The starting design was a 117-residue nanobody modelled against a HicB family antitoxin, part of a type II toxin-antitoxin system from Alphaproteobacteria. Structures and outcomes alike were computed rather than measured, so any effect on binding is a prediction that may be mistaken.

Target sequence: MNSTYHINLFWSDEEQAWVADIPDLEPCTTFGSTRAEALSKAEELIDLWLESARANGDPIPEPRYRPAIYAFRAA

Starting nanobody, numbered sequentially rather than by an antibody scheme: QVQLQESGGGLVQPGGSLRLSCAASGSISRFFEMGWYRQAPGKQRELVAAIYLGRLTEYADSVKGRFTISRDNAKNTVYLQMNSLKPEDTAVYYCTARDSKTGERYWGQGTQVTVSS

Structure prediction before any mutation:
Amino acid sequence: MNSTYHINLFWSDEEQAWVADIPDLEPCTTFGSTRAEALSKAEELIDLWLESARANGDPIPEPRYRPAIYAFRAA
Amino acid sequence: QVQLQESGGGLVQPGGSLRLSCAASGSISRFFEMGWYRQAPGKQRELVAAIYLGRLTEYADSVKGRFTISRDNAKNTVYLQMNSLKPEDTAVYYCTARDSKTGERYWGQGTQVTVSS
């Protein structure tokens, strides 16, 4: 399930850390001292986010960010 | 409206321990994040520890192995156990929480921790 959600991975000067943010799952953001650490935590966080959403009856968002990025290539 | 109240700060000798508590009250929904930041005089506020969705923990490198974040599963209360304290841990410690539905971040007023002989 988490393999289909887009992950934004970038450096934040405000947080002084690598940020991993999942735009289709709001809020779903974590940090790491390296890119690898941030990504590893983000993958675990996606699973927990989805588990929490199901347990609470929240809607599960579609992974729209990835298709939106690639849609312009067909134009 | 969410209010965060810190407690447990104080003066402690190097090598000592403190336990900080933060209780959330008000119009409370489920929290995505609860955690602690700190700010020493003349420095930027920095992350100390966070717990996401009650399960995934994160620590600043400078506190790993010495500090432990935990949450009471039945309460909107988060704890920071601080062991092996050093003078460089001296700061105002701020509790923070982030609403799981809105993403809105709340801050406490802070509690002073001073590590000095």
């Amino acid at each position: 399930m988490n393999s289909t959600y887009h992950i934004n991975l970038f450096w934040s000067d405000e947080e002084q850390a690598w940020v991993a943010d999942i735009p289709d799952l709001e809020p779903c953001t974590t940090f790491g001292s390296t890119r690898a650490e941030a990504l590893s935590k983000a993958e675990e966080l996606i699973d927990l986010w989805l588990e929490s959403a199901r347990a609470n009856g929240d809607p599960i968002p579609e992974p729209r960010y990835r298709p939106a990025i690639y849609a312009f290539r067909a134009a | 409206q969410v209010q965060l109240q810190e407690s447990g700060g104080g003066l402690v000798q190097p090598g000592g321990s403190l336990r900080l508590s933060c209780a959330a009250s008000g119009s409370i929904s489920r929290f995505f994040e609860m955690g602690w930041y700190r700010q020493a005089p003349g420095k930027q506020r920095e992350l100390v520890a966070a717990i996401y969705l009650g399960r995934l923990t994160e620590y600043a490198d400078s506190v790993k192995g010495r500090f432990t974040i935990s949450r009471d599963n039945a309460k909107n209360t988060v704890y920071l156990q601080m062991n092996s304290l050093k003078p460089e841990d001296t700061a105002v410690y701020y509790c923070t929480a982030r609403d799981s539905k809105t993403g809105e971040r709340y801050w406490g007023q802070g509690t002073q921790v001073t590590v000095s002989s």

The nanobody lay across a target strand and helix. In CDR1, its Phe32 rested on target Pro27, Cys28, Thr29 and Leu45, and its Arg30 paired with Asp58. In CDR2, Tyr52, Leu53 and Leu56 covered the helix around target Leu45 and Leu48, while Arg55 paired with Glu51. Nanobody Glu58 hydrogen-bonded to target Thr30 and the Phe31 backbone and formed a salt bridge with Lys41. From the framework, Tyr37 reached target Glu15 and Lys64 reached Glu37.

Each design added mutations to the parent, the best design so far, and was ranked against it.

The first design, Phe32Leu/Glu58Arg, ranked lower. It had no reliable pose, so only the parent's contacts offered clues. Leucine offered less surface to the patch around target Pro27, and arginine put a positive charge near target Lys41. Either could have been responsible.

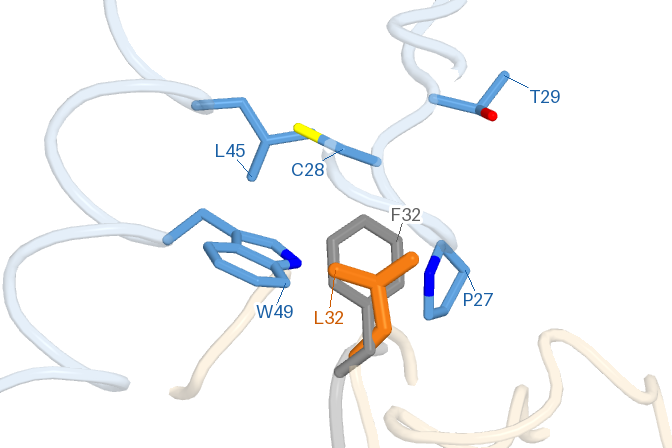
Phe32Leu beside target Pro27, Cys28, Thr29 and Leu45, with the old side chain gray, the new one orange and target residues blue. In every panel, a dashed line is a polar contact in that particular model; the text goes by what most predictions agree on, which may be fewer bonds.

Tyr52Ile also ranked lower. The tyrosine had leaned on target Leu45, and with isoleucine the complex could not be placed with confidence. In this setting, the shorter side chain may have left a gap.

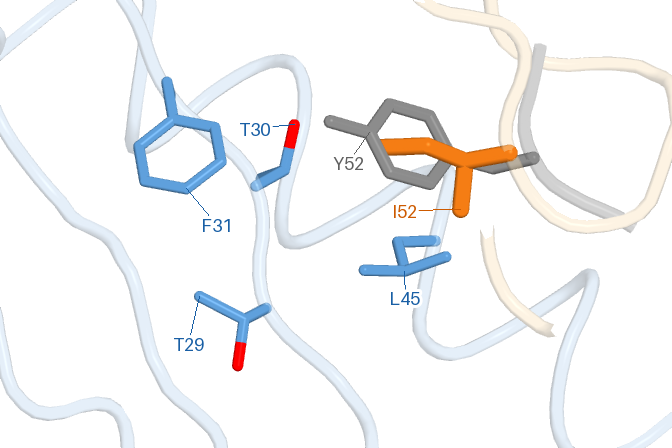
Tyr52Ile with target Thr29, Thr30, Phe31 and Leu45.

Asp99Gln left the ranking about the same. Both side chains at this CDR3 position only grazed target Pro27, so the lost charge apparently mattered little.

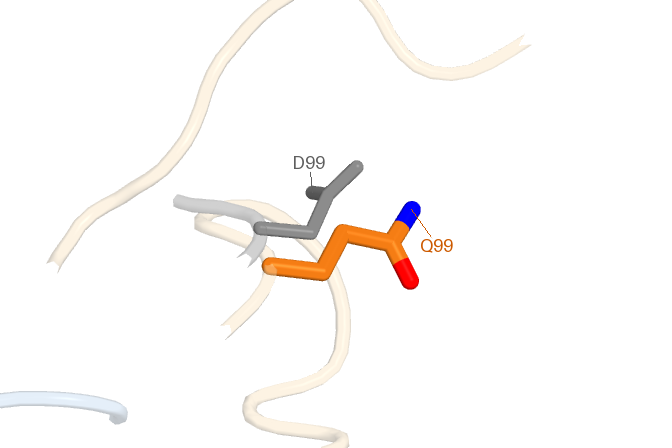
Asp99Gln, with no target residue close enough to be drawn.

With Phe32Trp/Ser100Arg, the design ranked lower and its placement became uncertain. Tryptophan may have been too bulky for the site that phenylalanine filled, although arginine also added bulk in CDR3, where serine had just brushed target Glu26 and Pro27.

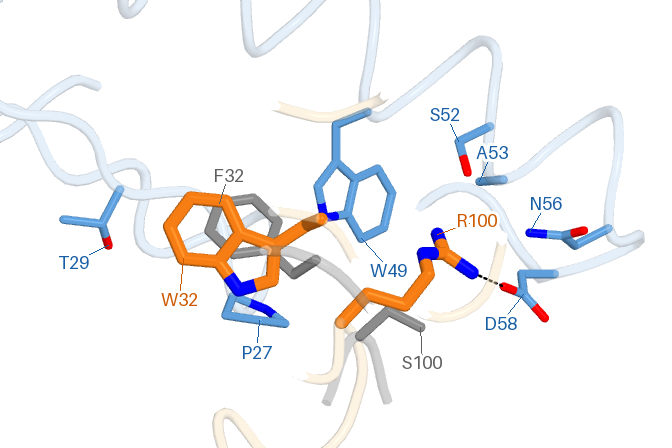
Phe32Trp/Ser100Arg with target Pro27, Thr29, Trp49 and Asn56.

Leu53Glu/Glu58Asp ranked below the parent, again without a dependable pose. Leu53 had covered target Leu48 and Trp49, a nonpolar surface on which a carboxylate would be costly to bury. Aspartate at 58 kept the charge but may have fallen short of target Thr30 and Lys41.

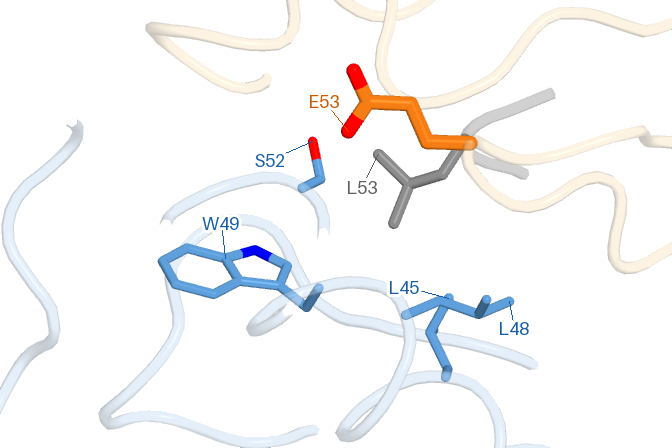
Leu53Glu, laid onto the parent's pose, with target Leu45, Leu48 and Trp49.

Glu33Gln ranked higher and became the parent. The CDR1 glutamate had made no lasting contact, and glutamine touched target Phe31 only lightly. So faint a contact hardly explained the gain, but a neutral amide may have been easier than a charge to accommodate beside an aromatic ring.

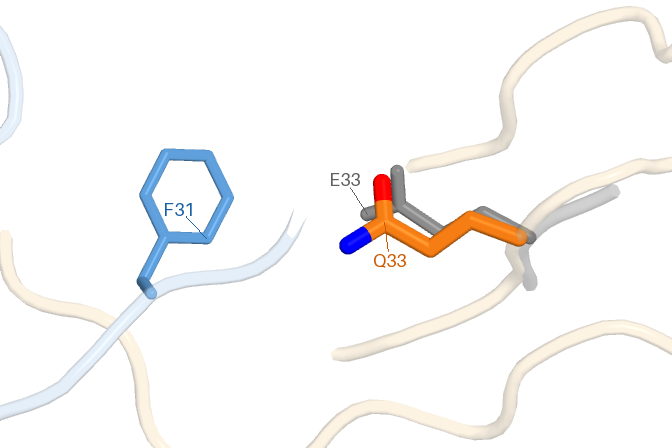
Glu33Gln beside target Phe31.

Glu58Tyr ranked level with this parent and was not kept. Glutamate's hydrogen bonds to target Thr30 and the Phe31 backbone gave way to ring packing on Phe31 and Gly32. Nanobody Leu47 also gained contact with Phe31, and Leu56 with Lys41. The new packing seemed to offset the lost polar bonds.

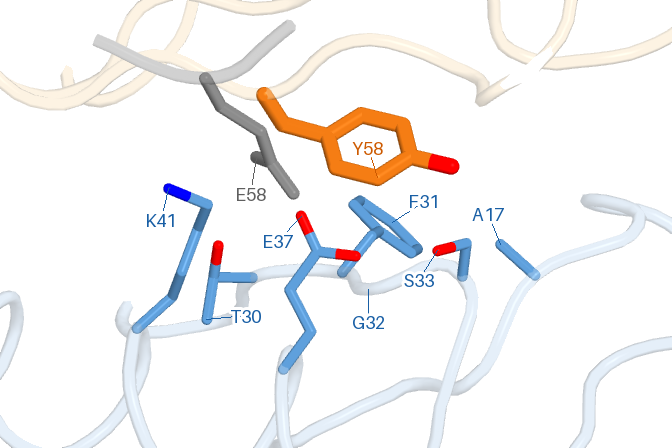
Glu58Tyr with target Thr30, Phe31, Gly32 and Lys41.

Arg55Ser/Ser100Asn ranked far lower, and no convincing complex emerged. Arg55 had laid its hydrocarbon stem on target Leu48 while its charged tip paired with Glu51, and serine could do neither. That loss seemed likelier to matter than the change at the peripheral position 100, though the two were not separated.

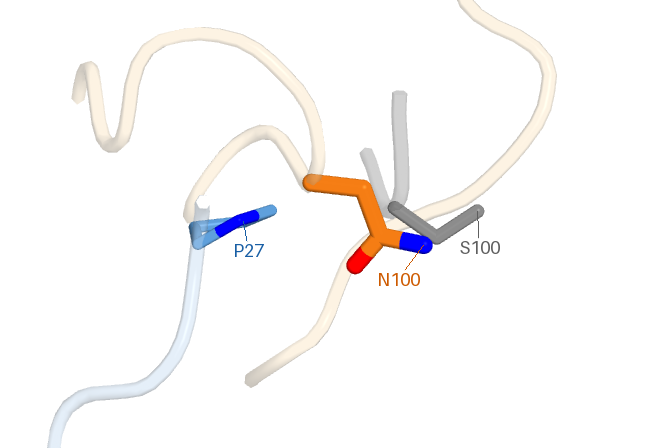
Ser100Asn beside target Pro27.

Arg55Pro/Arg105Lys likewise ranked far below the parent, with its pose unresolved. Proline could not form the salt bridge to target Glu51 and may also have distorted CDR2. Arg105 in CDR3 had held no steady contact, so suspicion again fell on position 55.

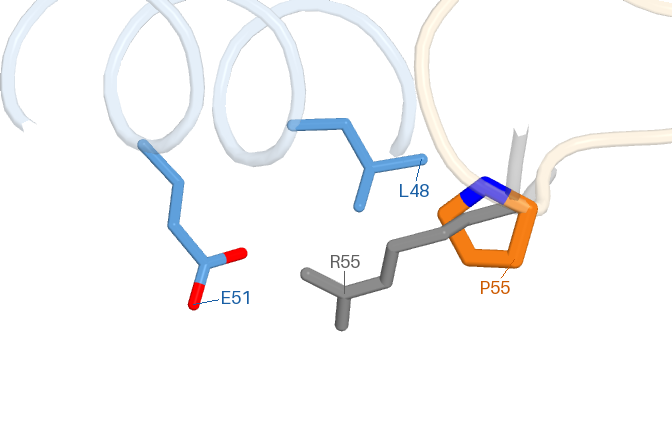
Arg55Pro with target Leu48 and Glu51.

Tyr52Ile/Glu58Tyr ranked far higher and was carried forward. Tyr52 had by now packed on target Thr30 and Leu45, whereas isoleucine lay on Thr30 and Phe31. Tyr58 again traded hydrogen bonds for packing on Phe31 and Gly32. Nanobody Gln33 settled onto Phe31, Glu46 met target Gln16, and Leu47 made a backbone-to-backbone hydrogen bond with Glu15.

Neither mutation had helped alone, which suggested that they cooperated, with the smaller isoleucine perhaps letting the new ring close around Phe31. However, Tyr52Ile had first been tried before Gln33 was present, so that background may also have mattered.

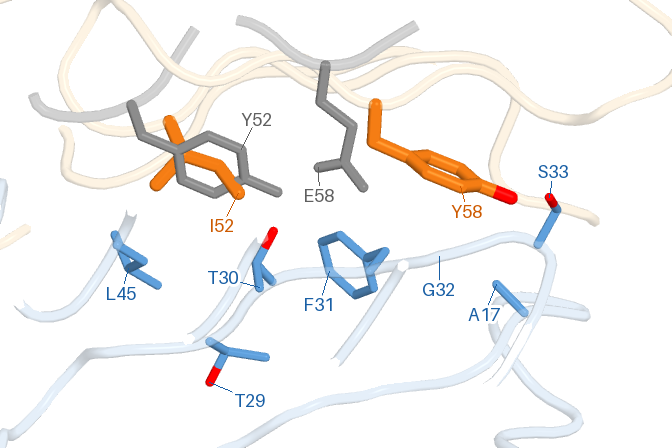
Tyr52Ile/Glu58Tyr with target Thr30, Phe31, Gly32 and Leu45.

Leu56Phe/Thr57Tyr ranked far lower and lacked a credible pose. Leu56 had fitted against target Lys41, Glu44 and Leu45, while the backbone of Thr57 hydrogen-bonded to Lys41. Adjacent aromatic rings may have crowded this stretch of CDR2 away from the helix.

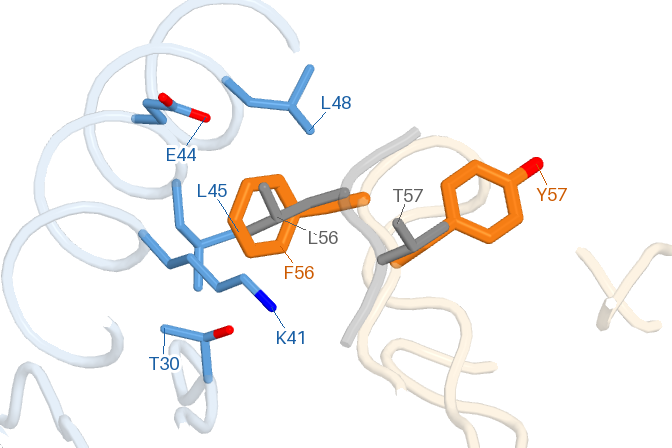
Leu56Phe/Thr57Tyr with target Lys41, Glu44, Leu45 and Leu48.

Gly103Ala/Arg105Lys ranked higher, giving a new parent. Glycine had scarcely reached target Pro27, but alanine's methyl group packed against it. Lysine formed salt bridges with target Glu14 and Glu15, where arginine had found no stable partner. Both CDR3 changes were plausible contributors, and their shares remained unknown.

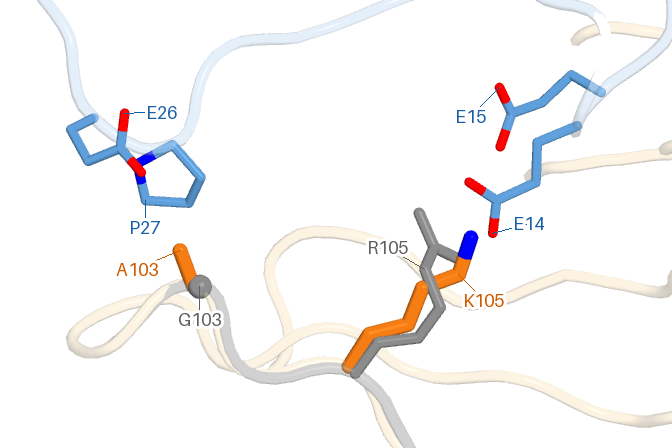
Gly103Ala/Arg105Lys with target Glu14, Glu15, Glu26 and Pro27.

Leu56Arg/Thr57Arg ranked far lower, leaving the docking in doubt. Although target Glu44 offered a possible partner, the mutations replaced leucine's nonpolar packing and brought positive charges close to target Lys41, which the Thr57 backbone had bonded. Repulsion and bulk were both possible causes.

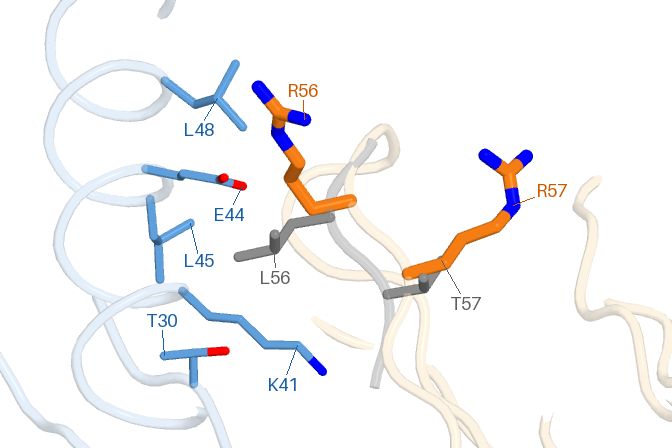
Leu56Arg/Thr57Arg with target Lys41, Glu44 and Leu45.

Ala50Val/Tyr58Arg, too, ranked far lower and produced no trustworthy pose. Ala50 and Tyr58 of CDR2 had both packed on target Phe31. Valine may have overfilled a tight space, while arginine replaced the ring with a charge near target Lys41.

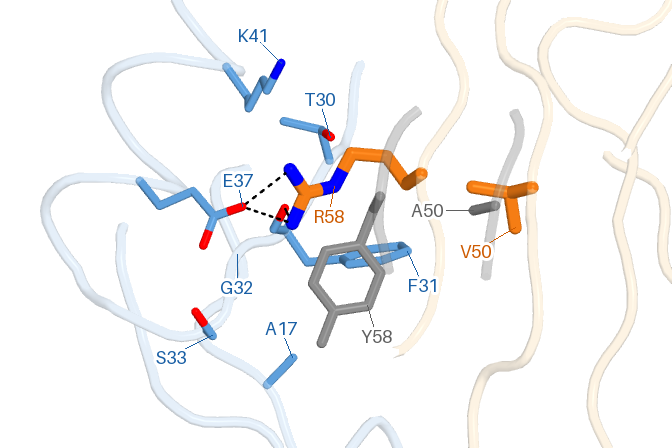
Ala50Val/Tyr58Arg with target Phe31, Gly32 and Lys41.

Leu56Ile made no real difference to the ranking, and leucine stayed. Isoleucine retained the contacts with target Lys41, Glu44 and Leu45 and added Leu48. Nanobody Gln44 switched its hydrogen bond from target Gln16 to the Asp13 backbone, and Tyr58 reached Ala17. The site appeared to accept either aliphatic shape.

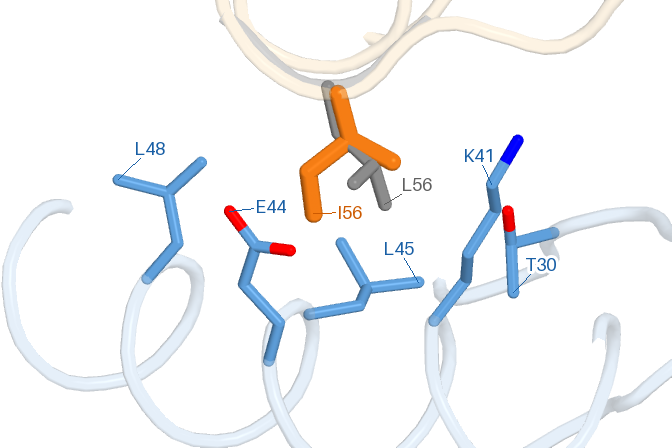
Leu56Ile with target Lys41, Glu44, Leu45 and Leu48.

Gln33Ala/Ala103Gly ranked lower. Shortening residue 33 removed its packing on target Phe31, and nanobody Ala50 lost touch with that ring too. Glycine at 103 once more only skimmed target Pro27. Small contacts at these positions seemed to count, at least together.

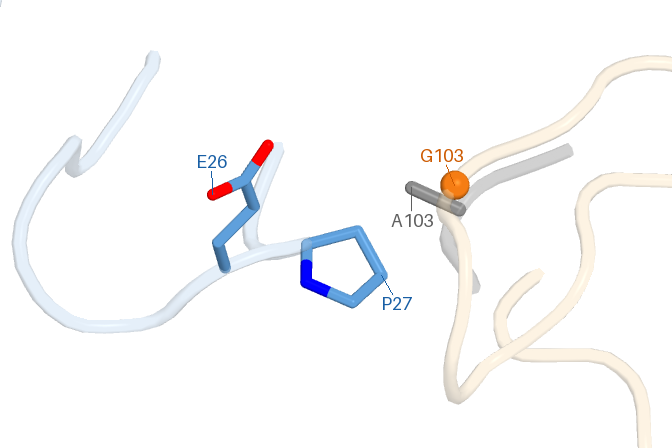
Ala103Gly with target Glu26 and Pro27.

Leu56Phe on its own ranked lower. Phenylalanine met the same target residues as leucine, Lys41, Glu44 and Leu45, but nanobody Ala50 came away from Phe31. The larger ring may have propped CDR2 slightly off the strand.

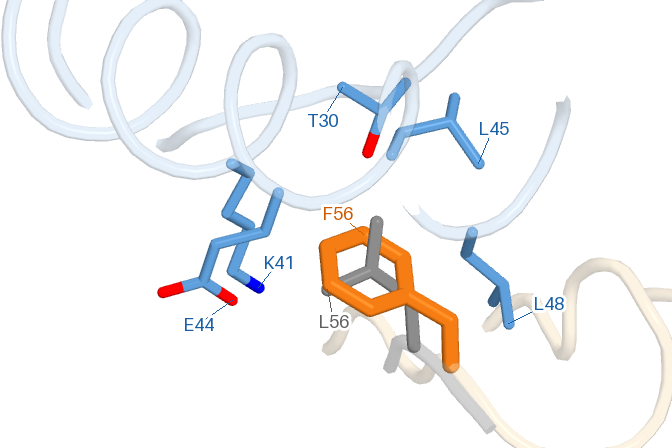
Leu56Phe with target Lys41, Glu44, Leu45 and Leu48.

Ile52Tyr/Tyr58Ser ranked below the parent. Tyr52 kept the packing on target Thr30 and Phe31, hydrogen-bonded to Thr30 and regained Leu45. Ser58 bonded to the Phe31 backbone but supplied none of the ring's packing. New contacts appeared elsewhere, including nanobody Phe32 on target Trp49, yet Gln33 and Ala50 left Phe31 and Leu47 lost its packing on Glu15. Enclosing Phe31 seemed to be worth more than these scattered gains.

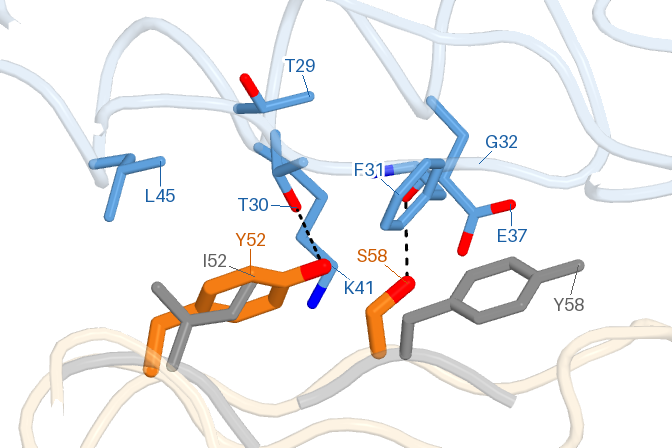
Ile52Tyr/Tyr58Ser with target Thr30, Phe31, Gly32 and Leu45.

Ile52Met ranked far lower. Methionine still touched target Thr30 but no longer Phe31. Nanobody Phe32 also lost target Thr29, while Leu53 gained Leu45. Being hydrophobic was evidently not enough here, and isoleucine's compact, branched shape probably suited the space better than a flexible chain.

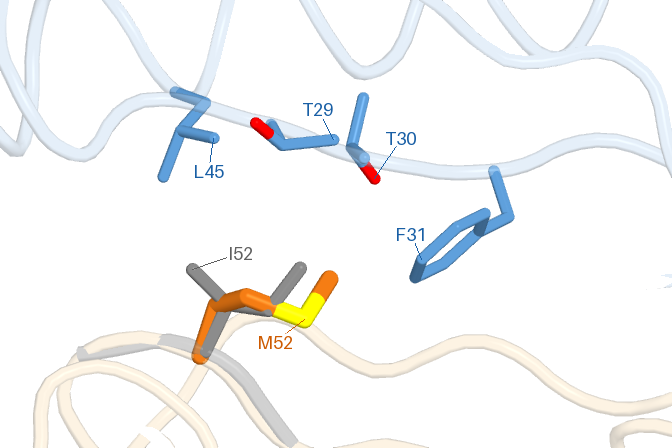
Ile52Met with target Thr29, Thr30, Phe31 and Leu45.

The best design overall therefore carried Glu33Gln/Tyr52Ile/Glu58Tyr/Gly103Ala/Arg105Lys. It ranked far higher than the starting nanobody, and its interface was predicted with confidence.

Final nanobody: QVQLQESGGGLVQPGGSLRLSCAASGSISRFFQMGWYRQAPGKQRELVAAIILGRLTYYADSVKGRFTISRDNAKNTVYLQMNSLKPEDTAVYYCTARDSKTAEKYWGQGTQVTVSS

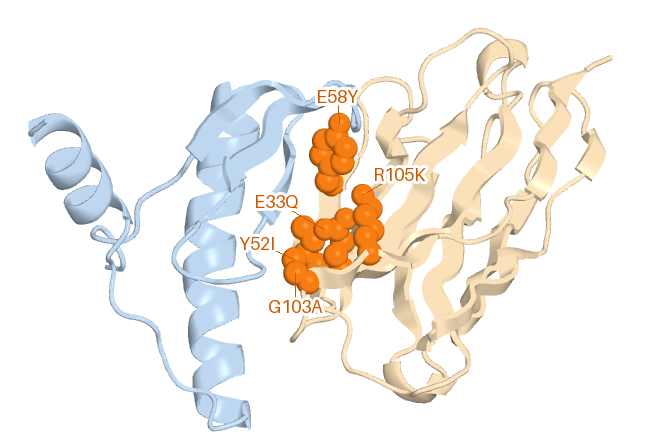
The whole final complex, with the target pale blue, the nanobody pale orange and the side chains that differ from the start as orange spheres.

The predictions favored, above all, a close-fitting, uncharged surround for target Phe31, built from nanobody Gln33, Leu47, Ala50, Ile52 and Tyr58. Isoleucine at 52 and tyrosine at 58 were favored as a pair. Along the target helix, the preferred binder kept leucine at 53 on Leu48 and Trp49, leucine or isoleucine at 56, and arginine at 55 beside Glu51. It also kept Phe32 on the patch around target Pro27 and placed Ala103 against that proline. At the rim, positive side chains met target acids, with Arg30 at Asp58, Lys64 at Glu37 and Lys105 at Glu14 and Glu15.

The predictions disfavored methionine at 52 and phenylalanine at 56. Designs also ranked lower when they replaced Phe32 or Arg55, put an acid at 53, enlarged Ala50 or Thr57, or brought arginine near target Lys41, although each of those changes was seen only alongside another mutation.